Engineering a Minibinder Against a DUF3363 Domain

The target is a bacterial DUF3363 domain-containing protein.

Target sequence: MRSDGATWLDRRLVHGETADLAPAGFGQQVREAMDQRREHHIEQRDATRNRDGRIFYRRNLLATLREREVARAGAEMAEGKALPFRAAKDGESVSGKFTGTVQITSGKFAIVEKAHEFTLVPWRPVIDRQLGREVMGVVQGGSVSWQLGRQRGLGL

Starting minibinder sequence: SKAERLAEEIIRRMGGGLDFDEVIRKMDSMDEDELKELESLLARQILEFKELLKVFTGPEARREVRRYIRILERAIKAAKRAERRKERERKRR

All structures and binding outcomes described here are computed, not measured.

The first step is R44Q. Should it be adopted, the target is predicted to be held more tightly. R44, in the binder's third helix, hydrogen bonds to the backbone of target T105 but lies near the positive charge of target R11. Glutamine keeps that bond and presumably relieves the repulsion. The variant becomes the parent sequence, the best design so far, on which further substitutions are made.

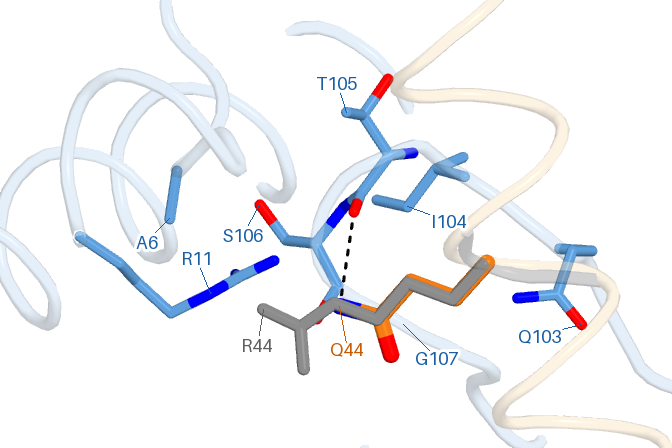
R44Q near target R11, T105, S106 and G107, with the old side chain in gray, the new one in orange and target residues in blue. Only one of the repeated predictions is pictured each time, with dashes for its possible hydrogen bonds; the text follows the consensus of the predictions, so the two can differ.

Our calculations indicate that the next step, S40A/I46V/Y68R/K86A, favors complex formation. Alanine at 40 rests against target K108 and W123, as serine did, and arginine at 68, in the fourth helix, takes over tyrosine's contact with target F26. Positions 46 and 86 make no lasting contact with the target. Binder Q44 now also touches target S106, but this step alone cannot apportion the credit. All four substitutions enter the parent sequence.

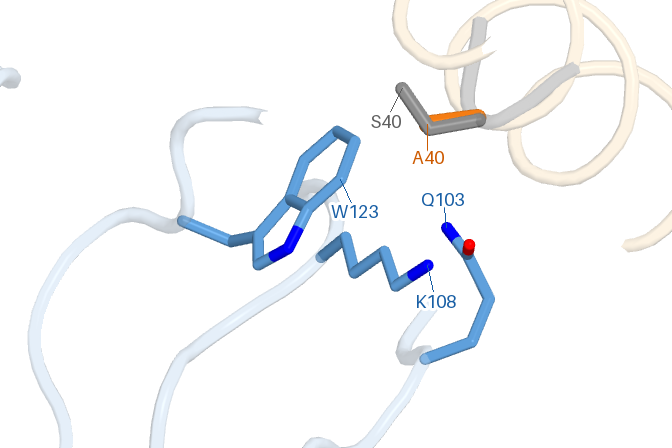
S40A beside target Q103, K108 and W123.

Per the model, Q44P probably impairs recognition of the target. In the parent sequence, Q44 hydrogen bonds to the backbone of both target T105 and S106. Proline can donate neither bond and merely leans on target Q103 and T105, while binder A43 and L47 lose their contacts with target Q103. Proline also tends to distort helices, which may add to the cost. Glutamine stays.

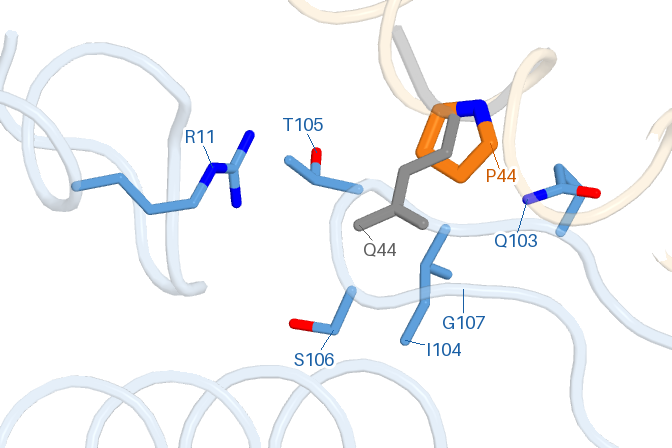
Q44P with target R11 and the stretch from Q103 to G107.

Checked in silico, E48D/V55I/F56I/R68Y looks like a downgrade. Aspartate at 48 preserves glutamate's salt bridge with target R11 and its bond to the target W8 backbone, and isoleucine at 55 reaches target A33 as well as M1. In the binder loop, however, F56 covered target F26, Q29 and V30, whereas isoleucine meets only Q29. Tyrosine at 68 still touches target F26, and binder Q44 loses its hold on target S106. The cause cannot be singled out, and the set is discarded.

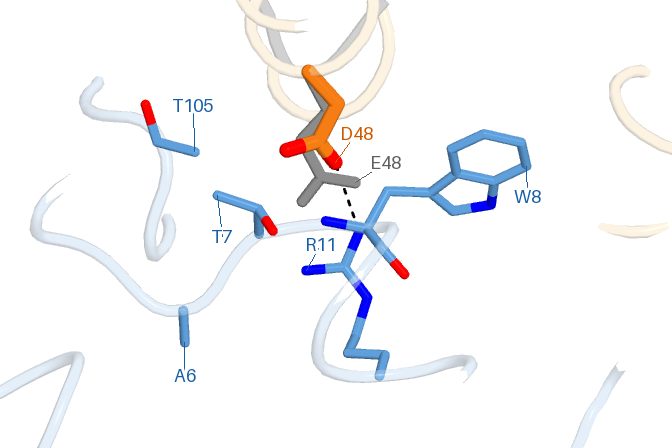
E48D near target T7, W8 and R11.

Should G58S be adopted, the target is expected to be held about equally tightly. This loop glycine only grazes target Q29. Serine lies against that residue and bonds to it through its own backbone, but the added contact brings no clear benefit. The parent sequence is unchanged.

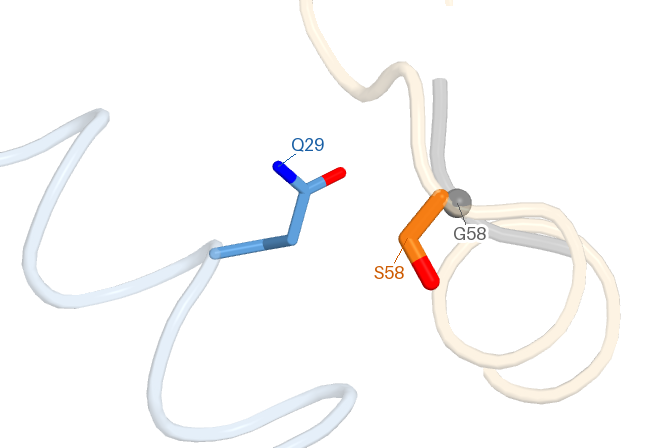
G58S next to target Q29.

The calculations indicate that A43Q is roughly neutral toward complex formation. Both side chains touch target Q103 from the third helix, and the longer glutamine finds no hydrogen bond. There seems to be room here for more than a methyl group, but alanine is retained.

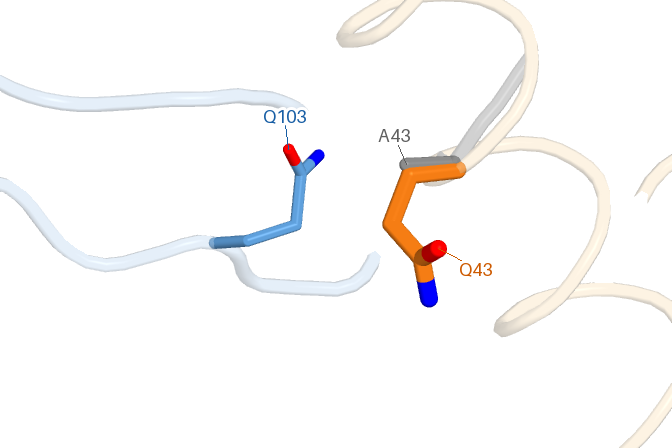
A43Q next to target Q103.

According to the model, A40Q/Q44L/E60F probably weakens recognition. Glutamine at 40 adds a hydrogen bond to target Q103, and position 60 only brushes target G25 with either side chain. Leucine at 44 cannot bond to the backbone of target T105 and S106, and binder K36 loses its salt bridge with target D128. These lost polar contacts are a plausible cause, consistent with Q44P, although no substitution is isolated. None is kept.

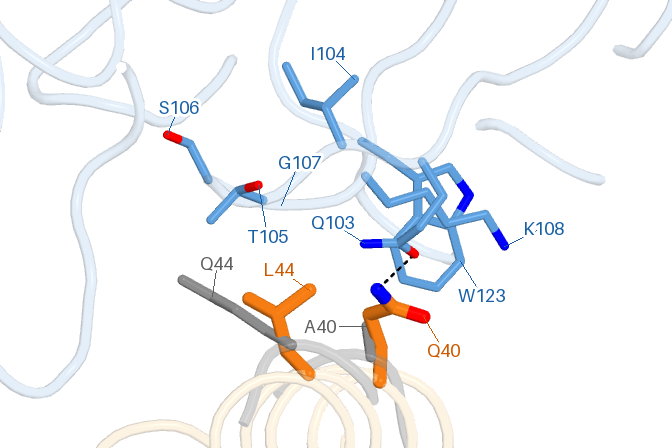
Q44L and A40Q with target Q103 to K108 and W123.

In silico, E37T/A40D/Q45V/E48L looks like a major downgrade. Leucine at 48 contacts target W8 and L9 but gives up both the bond to the W8 backbone and the salt bridge with target R11. Binder Q44, a helical turn away, loses its bonds to the target backbone too. Aspartate at 40 gains bonds to target Q103 and K108, while positions 37 and 45 had little contact to lose. The likeliest explanation is that the polar anchoring at 44 and 48 has failed. The parent sequence stands.

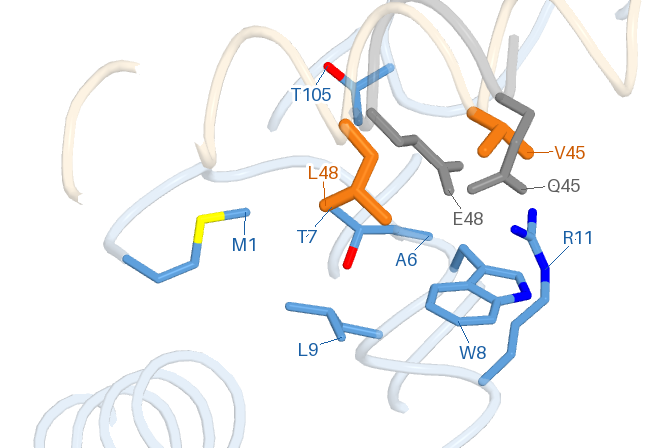
E48L and Q45V near target T7, W8, L9 and R11.

Should Q45H/E48Q/F56Q be adopted, the model predicts a tighter hold on the target. Glutamine at 48 gives up the salt bridge with target R11, but its amide can both donate and accept hydrogen bonds, and it links the backbones of target W8 and T105. Glutamine at 56 trades phenylalanine's broad contact for a hydrogen bond to target Q29, while binder F49 and L52 now meet target F26. Histidine at 45 scarcely reaches target R11. The new bonds may explain the gain, which belongs to the three substitutions together. This variant becomes the parent sequence.

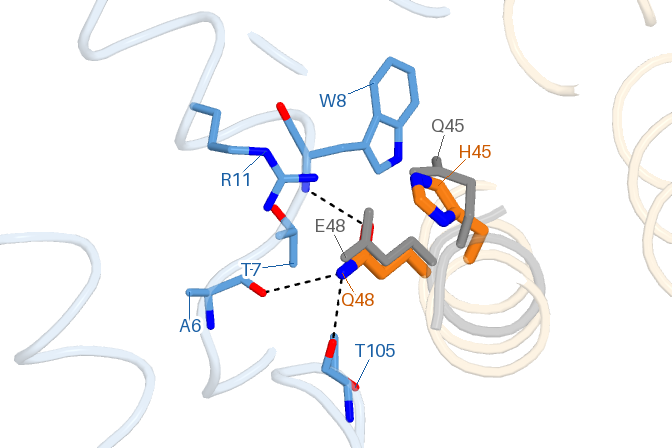
E48Q and Q45H near target T7, W8, R11 and T105.

Our calculations indicate that R68Y, made on its own, disfavors complex formation. Either residue lies against target F26, but with tyrosine, binder L52 loses that ring, L47 loses target T105 and E51 loses target S3. Binder M14 and H45 pick up contacts with target F26 and W8, respectively. Arginine may suit the aromatic ring through a cation–π interaction, or let the neighboring helix sit better, though the contacts do not settle this. R68 is kept.

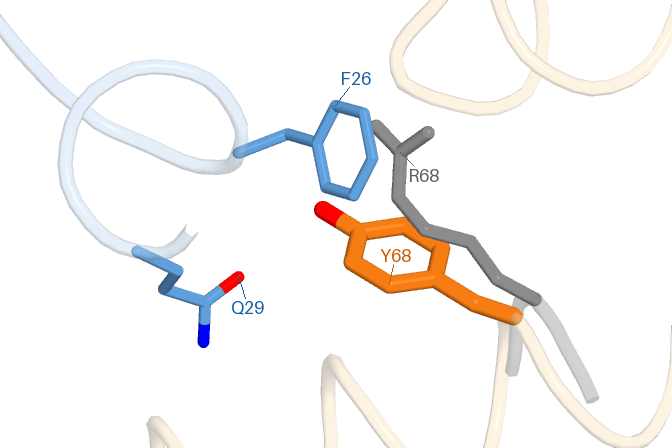
R68Y beside target F26 and Q29.

Per the model, E37K/A43I/Q44L/F49W probably impairs recognition severely. The variant cannot be placed reliably on the target, so its contacts are unknown. It reverses a charge near target W123 and P125, puts a branched side chain by target Q103, removes the hydrogen-bonding amide at 44, and enlarges a ring that touched target W8 and F26. Any of these could contribute, and all are dropped.

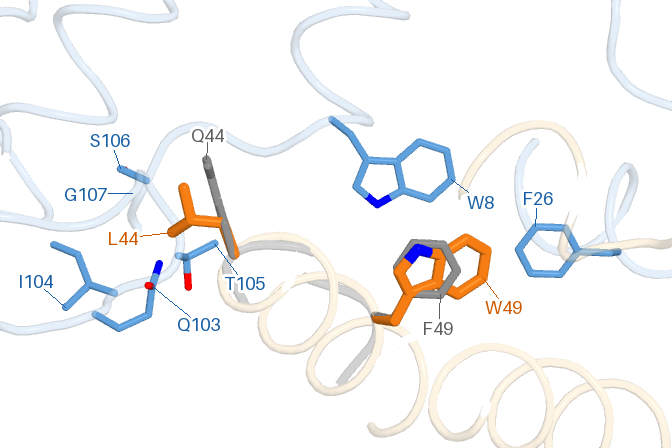
Q44L and F49W, with the variant laid onto the earlier design's pose, near target W8, F26 and Q103 to G107.

Checked computationally, Q48N looks like a wash. Asparagine is one methylene shorter and no longer rests against target T105, yet it still bonds to the backbones of target W8 and T105. This suggests that the amide matters more than the exact length. The parent sequence keeps glutamine.

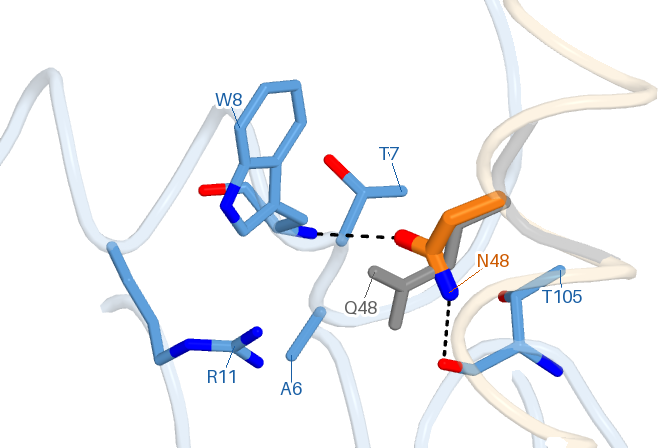
Q48N with target T7, W8, R11 and T105.

Should A43Y/F49Y/R68L be adopted, the target is predicted to be held far more weakly. Each new residue keeps its predecessor's partners: target Q103 for position 43, W8 and F26 for 49, and F26 for 68. The losses appear elsewhere, as binder Q56 and A61 both let go of target Q29. Extra bulk or the removal of arginine may shift this end of the binder, but the three effects cannot be separated. The set is rejected.

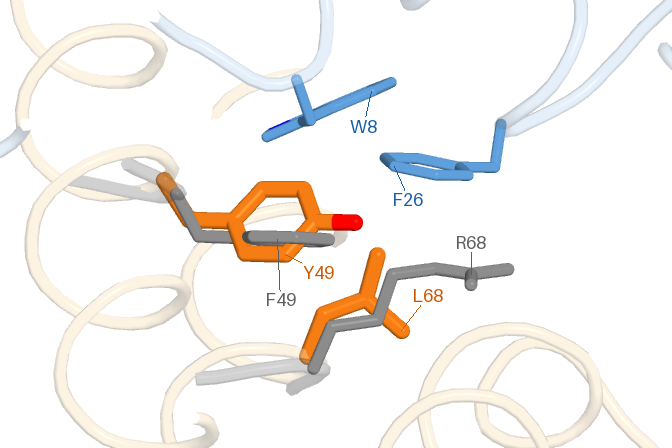
F49Y and R68L with target W8 and F26.

The calculations indicate that A61P makes little difference to complex formation. Position 61 bonds to target Q29 through its backbone, and that bond survives. Proline is often tolerated near the start of a helix, which may explain why it is accepted here in the fourth helix. Alanine remains in the parent sequence.

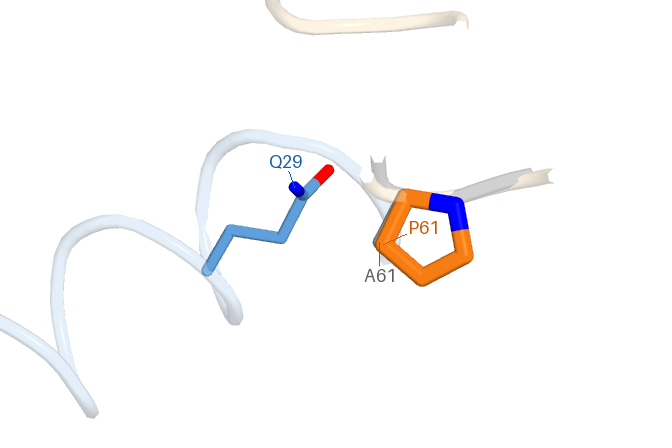
A61P next to target Q29.

In the model, A43Q/Q48D/R68Y probably impairs recognition. Aspartate at 48 restores the salt bridge with target R11 and keeps the bond to target W8, but loses the bond to the target T105 backbone, whose carbonyl would need a donor. Positions 43 and 68 still touch target Q103 and F26. Since A43Q alone is neutral and R68Y alone is unfavorable, tyrosine may account for the decline, and the share due to aspartate is uncertain. Nothing is carried forward.

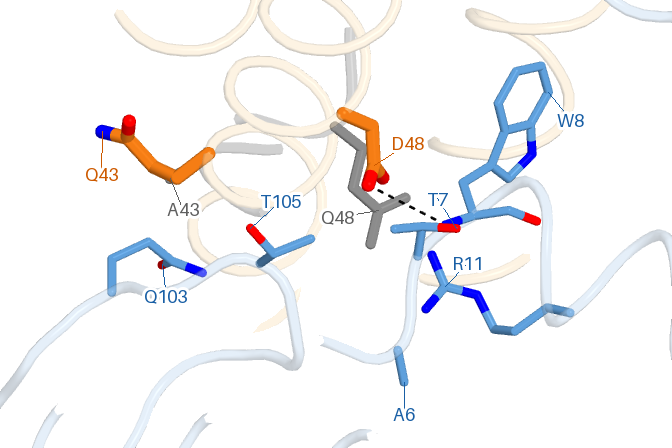
Q48D and A43Q near target W8, R11, Q103 and T105.

Examined in silico, L47F looks like a large downgrade. Leucine sits in the third helix against target Q103, I104 and T105, and phenylalanine touches the same three. Along the helix, however, binder A40 loses target K108, A43 loses target Q103, and Q44 no longer rests on target S106. The larger, rigid ring probably props the helix away from the target surface. Leucine is retained.

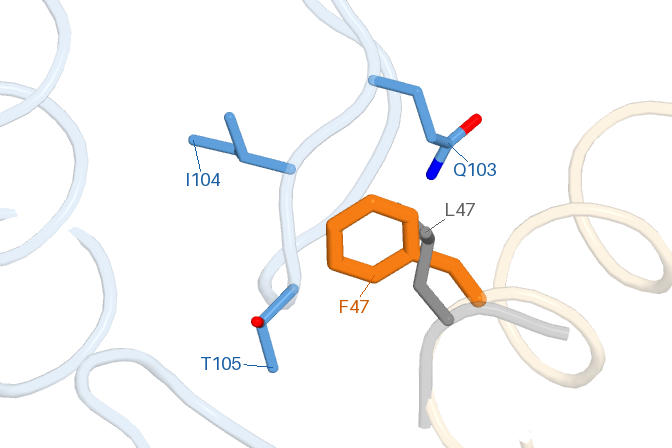
L47F against target Q103, I104 and T105.

The best design overall is the parent sequence established by Q45H/E48Q/F56Q, which also carries R44Q and S40A/I46V/Y68R/K86A. It is predicted to bind far better than the starting design, and its interface is modelled with confidence.

Final sequence: SKAERLAEEIIRRMGGGLDFDEVIRKMDSMDEDELKELEALLAQHVLQFKELLKVQTGPEARREVRRRIRILERAIKAAKRAERRAERERKRR

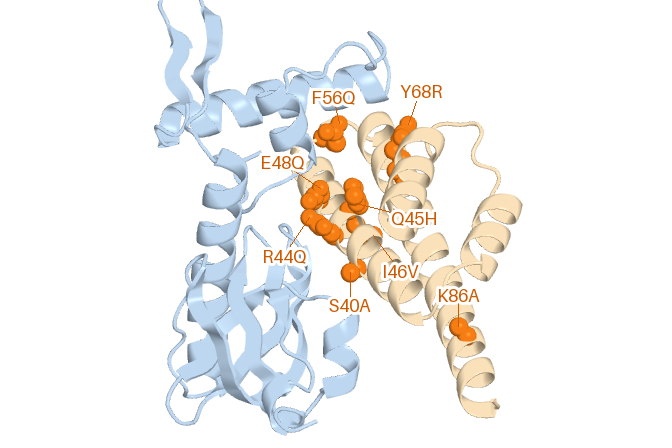
The final complex, with the target in pale blue, the binder in pale orange and side chains that differ from the start as orange spheres.

Against this target, the predictions favor a closely seated helix that offers neutral amides to exposed backbone. Binder position 44 does best with glutamine, bonding to target T105 and S106, and position 48 with glutamine or asparagine, bridging target W8 and T105. Between them, position 47 favors leucine over phenylalanine. Alanine serves at 40 and 43, and glutamine is tolerated at 43. At one end, binder D33 and K36 form salt bridges with target R129 and D128, although neither position has been varied. At the other, binder F49, L52, E64 and R68 gather around target F26, while Q56 and the backbone of residue 61 bond to target Q29.

The predictions argue against arginine or proline at 44, phenylalanine at 47 and tyrosine at 68. Leucine at 44 or 48, aspartate at 48, and larger hydrophobic or aromatic residues at 43 or 49 also warrant caution, though they appear only in combinations that fare poorly. Throughout, the model tends to favor side chains that leave their neighbors' contacts and the bonds to the target backbone intact over those that simply add bulk.